User: How does this starting minibinder sit on its target, a phosphotyrosine protein phosphatase I domain-containing protein?

Starting design: MTREEKFKLIIKVVDSYVENAGDNPDDAYQFVKGFFKERGLKISDEELLELFKEAFKIVMARQ

Target: MRILFVCTGNSFRSPVAEGLTRKYKPEWEVESAGVRPAGRIARNAQKFLEREGCVQYLKSSPDPVTARSISEADKVVVMENEHVKYLLENFQIRRDKIENWTVEDPINPEVDPTDAFEKIKRKVKSL

Modelled complex:
Amino acid sequence: MRILFVCTGNSFRSPVAEGLTRKYKPEWEVESAGVRPAGRIARNAQKFLEREGCVQYLKSSPDPVTARSISEADKVVVMENEHVKYLLENFQIRRDKIENWTVEDPINPEVDPTDAFEKIKRKVKSL
Amino acid sequence: MTREEKFKLIIKVVDSYVENAGDNPDDAYQFVKGFFKERGLKISDEELLELFKEAFKIVMARQ
């Protein structure tokens, strides 16, 4: 299986999903990318994966979504409806290839980063 | 909002940005500005920049 995780910044949500999936599905090819890549991986992404004992699977820097990454993926997982719209508008991809996990962005102070992390972990475990 | 209330909120928003996104000060400033605008919170550009600079120093000193 080749899976691509997409969020906005590729700094927290999709890198956490990528790292956890590499741990639980070592036979899979896993990538992550952002619609508008941030400048670095978020500190909390590092901290949460350290606590899980799998920070070694965390990417070192954000990457943009590319046509190649979209075309090569068997499944694309996004975190919000705006990501679904972005992919359909900008790439050749069928909607049935896209799954939306509905994970709010913890960049917003009203969003608890622990809740975002735990939801991602539950979703990865049910892959 | 009082100046103190604005300052405490800006510290909270900057902290969330730094911990969950990145640490570029220009990007953080634009995020705080957008946060106030999206929520209808009133602040002059001059006061926002003043409070942001101090909040950013405080948050970065926690590292």
């Amino acid at each position: 299986m080749r899976i691509l995780f997409v969020c906005t910044g590729n700094s927290f949500r999709s890198p956490v999903a990528e790292g956890l999936t590499r741990k639980y599905k070592p036979e899979w090819e896993v990538e992550s990318a952002g619609v508008r890549p941030a400048g670095r991986i978020a500190r909390n992404a590092q901290k949460f994966l350290e606590r899980e004992g799998c920070v070694q699977y965390l990417k070192s820097s954000p990457d943009p979504v590319t046509a190649r990454s979209i075309s090569e993926a068997d499944k694309v997982v996004v975190m919000e409806n705006e990501h679904v719209k972005y992919l359909l508008e900008n790439f050749q991809i069928r909607r049935d290839k896209i799954e939306n996990w509905t994970v709010e962005d913890p960049i917003n102070p009203e969003v608890d980063p622990t809740d975002a992390f735990e939801k991602i972990k539950r979703k990865v475990k049910s892959l | 909002m009082t100046r103190e209330e604005k300052f405490k909120l800006i510290i909270k928003v900057v902290d969330s940005y730094v911990e969950n996104a990145g640490d570029n000060p220009d990007d953080a400033y634009q995020f705080v500005k957008g946060f106030f605008k999206e929520r209808g919170l009133k602040i002059s550009d001059e006061e926002l920049l003043e409070l942001f600079k101090e909040a950013f120093k405080i948050v970065m000193a926690r590292q």

Reply: The binder's first helix lies against the target loop from Pro106 to Glu110, touching it through Lys12, Ser16, Tyr17, Asn20 and Ala21. Phe31, Phe35 and Arg39 meet the same loop from the second helix. Binder Val18, Glu19, Asn20, Asp23 and Gln63 reach a second target patch around Arg40, Arg43 and Asn44. All structures and binding outcomes here are computed predictions, not measurements.

User: What does Val18→Leu do in the binder's first helix?

Reply: It is computed to be neutral, so Val18 stays. Either residue hydrogen-bonds to target Arg40 through its backbone, which may explain why side-chain size matters little.

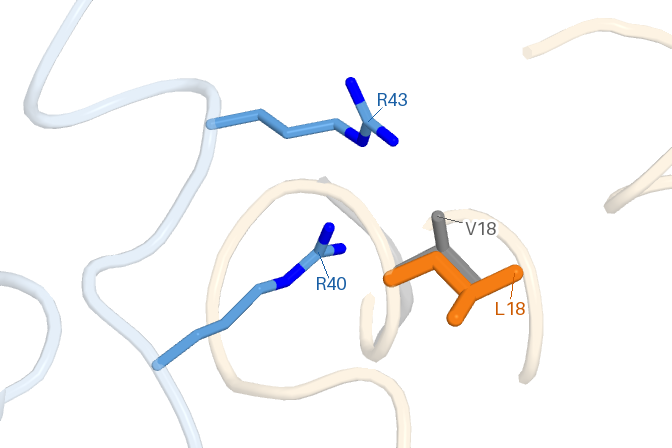
Val18→Leu beside target Arg40 and Arg43, with the old side chain gray, the new one orange and target residues blue. These views use one predicted model apiece and draw its polar contacts as dashes; the description keeps to bonds found in a majority of the models.

User: And Ala61→Arg, in the third helix?

Reply: Binding is expected to be about the same, and Ala61 remains. Neither side chain makes lasting contact with the target.

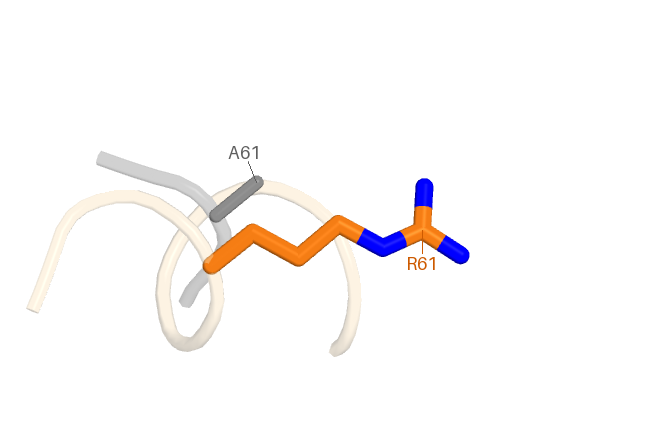
Ala61→Arg, with no target residue near enough to draw.

User: What about Phe35→Tyr, in the second helix?

Reply: This mutant is expected to be a stronger binder and becomes the best design so far. The ring still rests on target Pro109 and now also packs against Glu110 and hydrogen-bonds to it. The added hydroxyl probably suits that acidic neighbor.

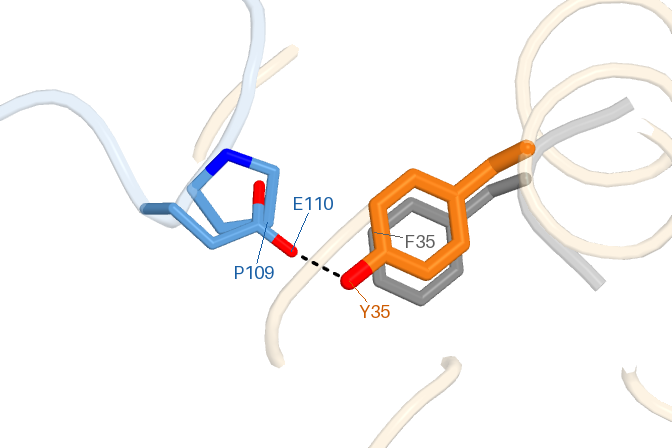
Phe35→Tyr with target Pro109 and Glu110.

User: How does Ala21→Leu fare in the first helix?

Reply: It is computed to be strongly unfavorable, so Ala21 stays. Leucine keeps the contact with target Ile107 and adds Ala38 and a backbone bond to Gly39, but binder Ser16 and Tyr17 lose their packing on target Pro109 and Ile107. The extra bulk may push the helix out of position.

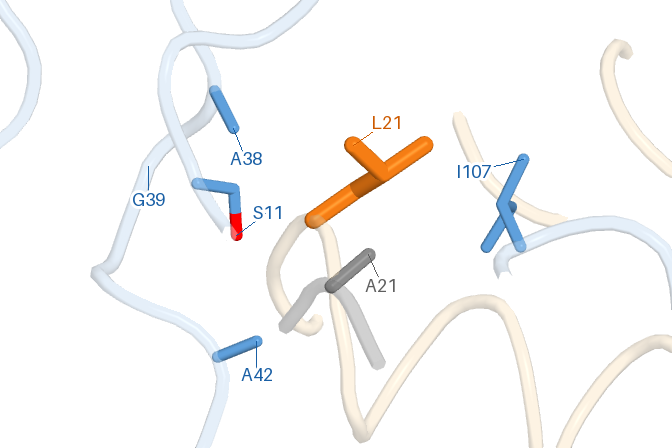
Ala21→Leu among target Ala38, Gly39 and Ile107.

User: What happens with Val13→Ile, in the same helix?

Reply: No real change in binding is expected, and Val13 is kept. Both side chains only graze target Pro109.

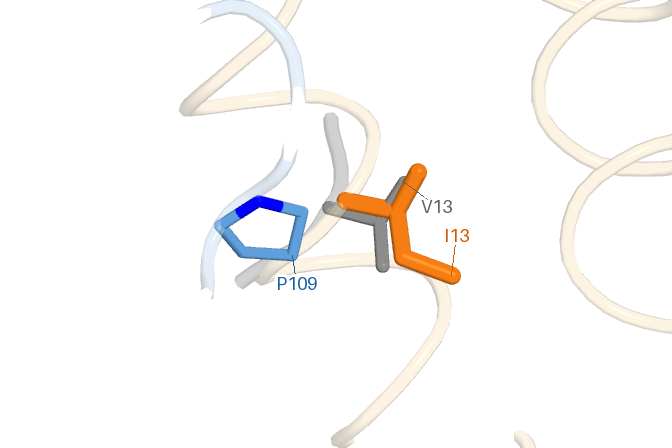
Val13→Ile near target Pro109.

User: And Asn20→Trp?

Reply: The mutation is computed to be favorable and joins Tyr35 in the best design so far. Asparagine hydrogen-bonds to target Asn44 and the Pro106 backbone. Tryptophan keeps the latter bond, adds one from its backbone to target Ser11, and extends the packing from Pro106 to Phe12, Ala42, Asn44, Ile107 and Pro113. Filling this largely nonpolar pocket seems to outweigh polar losses, including binder Glu19's salt bridge to target Lys47.

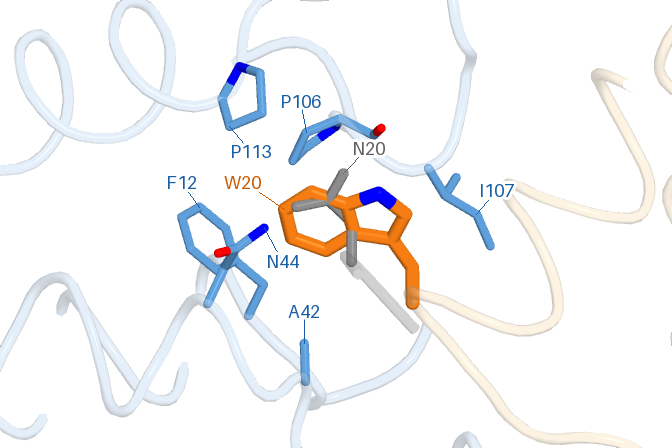
Asn20→Trp among target Phe12, Ala42, Asn44, Pro106, Ile107 and Pro113.

User: What does Val32→Ala do in the second helix?

Reply: It is computed to make little difference and is not adopted. Neither residue steadily touches the target.

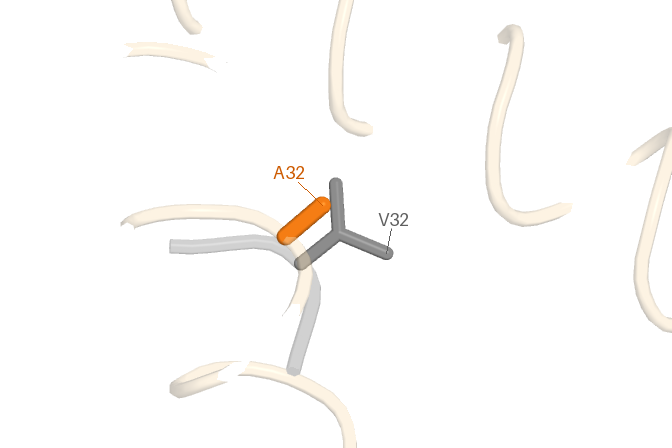
Val32→Ala, with no target residue within drawing range.

User: How about Ser16→Ala?

Reply: A weaker binder is expected, so Ser16 stays. Alanine still lies against target Pro109 but has no hydroxyl to bond with the Ile107 backbone. That bond probably helps fasten the helix to the loop.

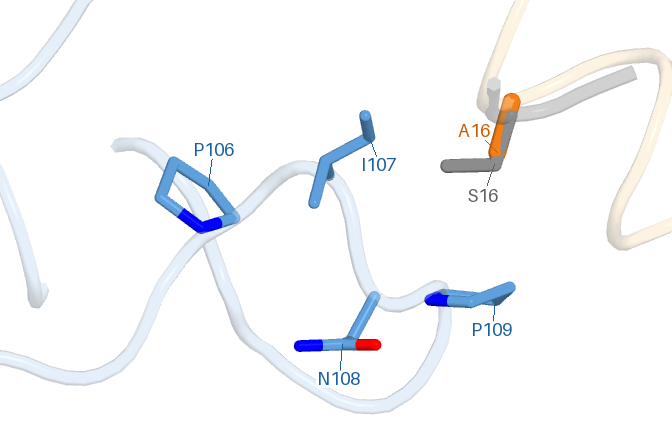
Ser16→Ala beside target Pro106 through Pro109.

User: What comes of Lys12→Ala + Ala21→Leu?

Reply: The pair is computed to be highly unfavorable and is dropped. Beforehand, binder Lys12 rests on target Pro109, and binder Ala21 makes backbone bonds with target Gly39 and Arg40. The mutant cannot be placed reliably, so its contacts are unknown. Crowding by leucine would fit the earlier result, but the cost of losing lysine cannot be separated out.

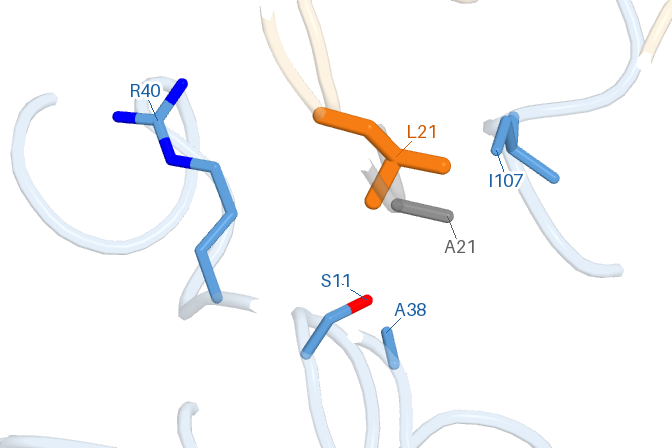
Ala21→Leu with target Ser11, Ala38, Arg40 and Ile107.

User: And Val13→Ile + Tyr35→Phe?

Reply: This is expected to be a much weaker binder, and neither mutation is kept. Binder Ile13 only brushes target Pro109, as valine does, while phenylalanine holds on to Pro109 but loses the hydrogen bond to Glu110. Since Val13→Ile alone is computed to be neutral, the missing hydroxyl is the likelier cause.

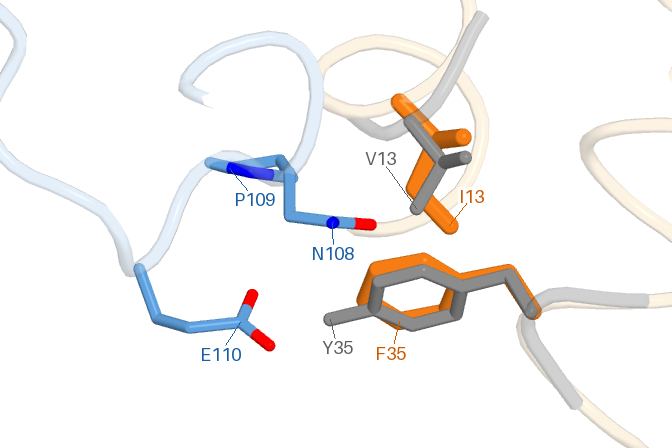
Val13→Ile + Tyr35→Phe near target Asn108, Pro109 and Glu110.

User: What about Val18→Ile + Trp20→Tyr?

Reply: Together they are computed to be strongly favorable, giving a new best design so far. Tyrosine packs against target Phe12, Ala42, Pro106 and Ile107, giving up Pro113 and the Pro106 backbone bond but gaining a hydrogen bond to Asn44. Binder Ile18 loses valine's backbone bond to target Arg40, while binder Glu19 gains bonds to the backbone of target Arg43 and Asn44. A smaller ring with a polar tip may fit the pocket better, though this mutant alone cannot divide the credit.

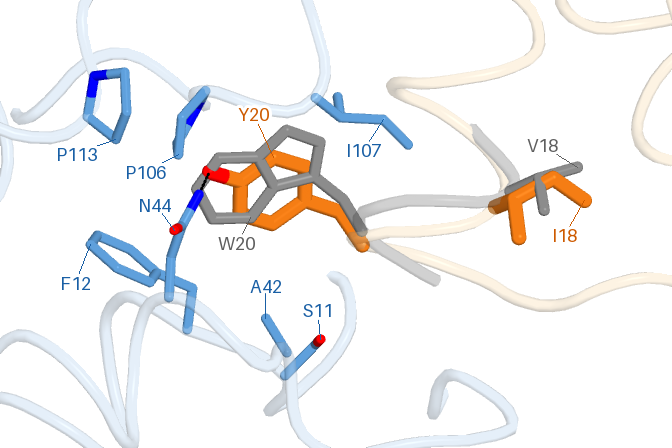
Val18→Ile + Trp20→Tyr with target Phe12, Ala42, Asn44, Pro106 and Ile107.

User: How does Ile18→Glu + Glu19→Val turn out?

Reply: It is expected to bind about equally well, so Ile18 and Glu19 remain. The new glutamate forms salt bridges with target Arg40 and Arg43. Valine, however, keeps only a backbone bond to Arg43 in place of glutamate's contacts with Ala42, Arg43 and Asn44, and binder Gln63 loses its bond to target Arg43. The gains and losses may cancel.

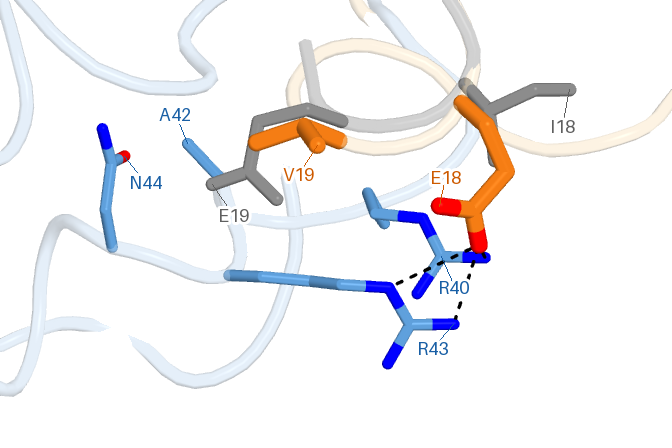
Ile18→Glu + Glu19→Val beside target Arg40, Ala42, Arg43 and Asn44.

User: And Val13→Ile + Tyr20→Asn?

Reply: A far weaker binder is expected, and the best design so far is unchanged. Position 13 still hardly reaches target Pro109. Asparagine bonds to target Asn44 and the Pro106 backbone but loses the ring's packing on Phe12, Ala42 and Ile107. With Val13→Ile neutral on its own, the underfilled pocket is the probable cause.

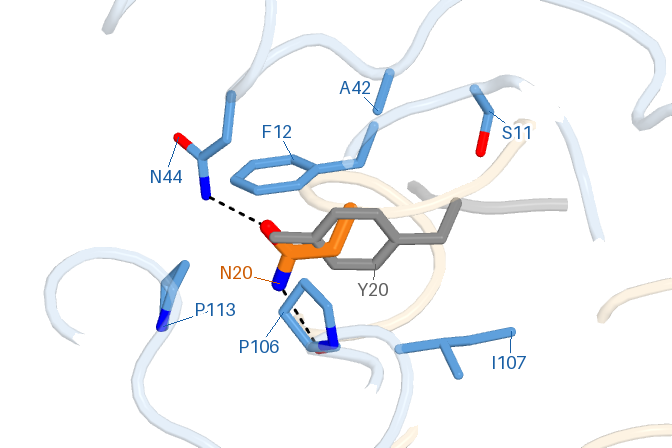
Tyr20→Asn among target Phe12, Ala42, Asn44, Pro106 and Ile107.

User: What does Val13→Trp do?

Reply: It is computed to be unfavorable, so Val13 stays. Tryptophan turns a glancing contact into packing on target Asn108 and Pro109, but binder Tyr17 loses its packing on target Ile107, as does binder Tyr35 on target Pro109 and Glu110. The large ring appears to displace more useful contacts.

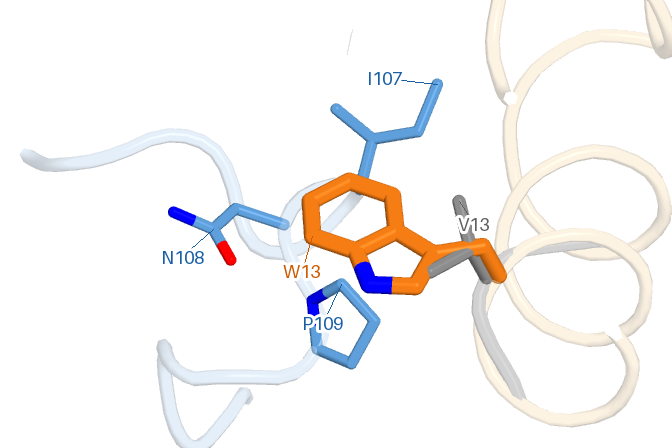
Val13→Trp beside target Ile107, Asn108 and Pro109.

User: How about Tyr35→Gln + Arg39→Leu?

Reply: This mutant is expected to be a weaker binder and is set aside. Tyrosine's packing and hydrogen bond and arginine's salt bridge to target Glu110 give way to faint contacts with Asn108, Pro109 and Glu110. Either mutation, or both, could be responsible.

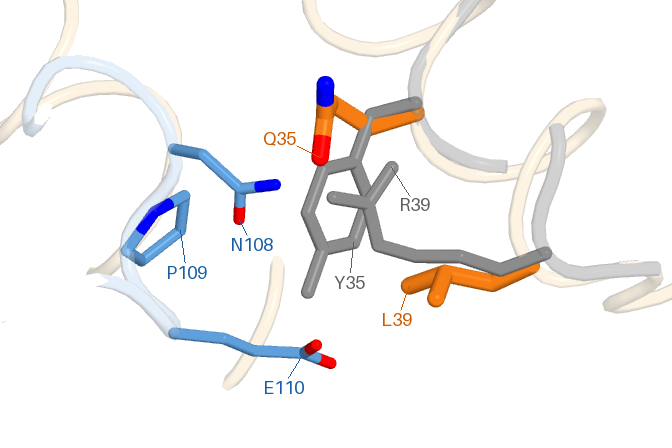
Tyr35→Gln + Arg39→Leu near target Asn108, Pro109 and Glu110.

User: What happens with Val13→Ile + Ile18→Val?

Reply: The computed effect is neutral, and neither is adopted. Binder Ile13 skims target Pro109, and binder Val18 recovers the backbone bond to target Arg40. As valine serves about as well here, Tyr20 probably accounts for most of the gain from Val18→Ile + Trp20→Tyr.

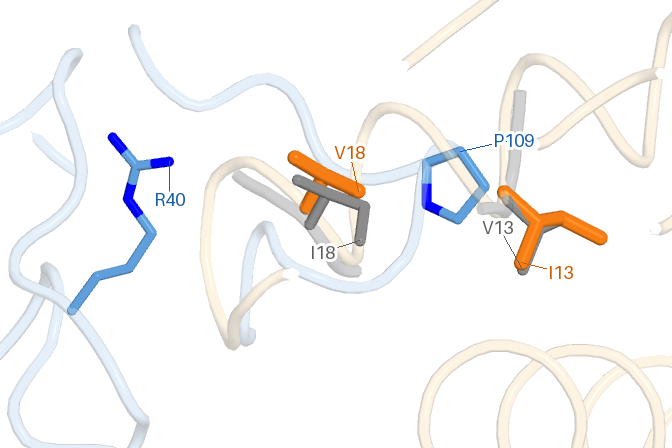
Val13→Ile + Ile18→Val with target Arg40 and Pro109.

User: And Tyr35→Glu?

Reply: That mutation is computed to be unfavorable, so Tyr35 stays. Glutamate has no lasting hold on target Pro109 or Glu110, and a new salt bridge from binder Lys12 to target Glu110 apparently does not compensate. It lacks a ring to lay on the proline and may be repelled by the nearby acid.

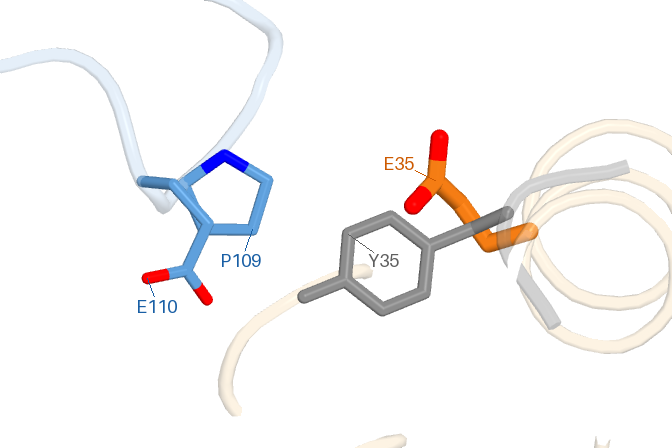
Tyr35→Glu near target Pro109 and Glu110.

User: What about Phe31→Tyr + Tyr35→Met?

Reply: The pair is expected to give a weaker binder and is not carried forward. Either ring at binder position 31 rests on target Ile107, but methionine only grazes Pro109 and loses Glu110. Losing Tyr35 is the plausible cause, although Phe31→Tyr is not assessed alone.

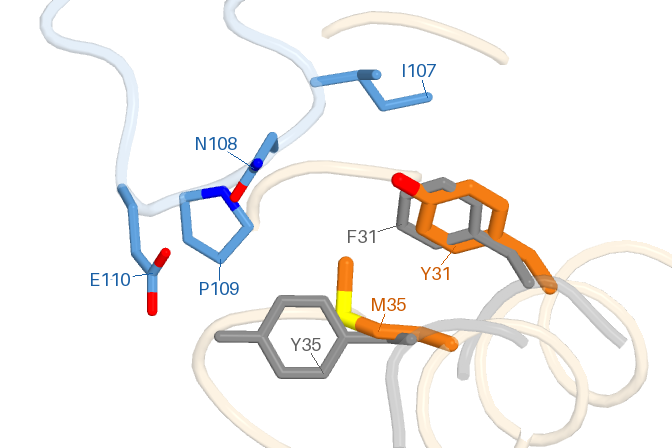
Phe31→Tyr + Tyr35→Met beside target Ile107 through Glu110.

User: Which design is best overall?

Reply: It carries Val18→Ile + Asn20→Tyr + Phe35→Tyr relative to the start. It is expected to be a much stronger binder than the starting design, and its interface is predicted with confidence.

Final design: MTREEKFKLIIKVVDSYIEYAGDNPDDAYQFVKGYFKERGLKISDEELLELFKEAFKIVMARQ

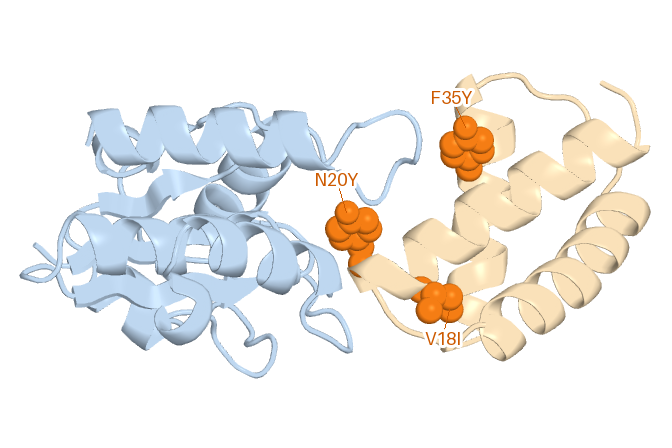
The whole final complex, with the target pale blue, the binder pale orange and side chains that differ from the start as orange spheres.

User: What does this target want from a binder?

Reply: The predictions favor aromatic side chains that also hydrogen-bond, at binder positions 20 and 35. Tyr20 fills the pocket of target Phe12, Ala42, Pro106 and Ile107 while bonding to Asn44. Tyr35 covers target Pro109 while bonding to Glu110. They also favor serine at binder position 16, to grip the target loop's backbone, and a small residue such as alanine at 21.

Binder Lys12, Tyr17 and Phe31 add packing, and Glu19, Arg39 and Gln63 add polar contacts, though no mutant isolates their worth. Position 18 accepts valine, leucine or isoleucine, and the mutations at 32 and 61, off the interface, change little.

The predictions disfavor removing the ring at 20, removing the hydroxyl at 16, and replacing Tyr35. They also disfavor bulk such as leucine at 21 or tryptophan at 13, which gains contacts of its own while its neighbors lose theirs.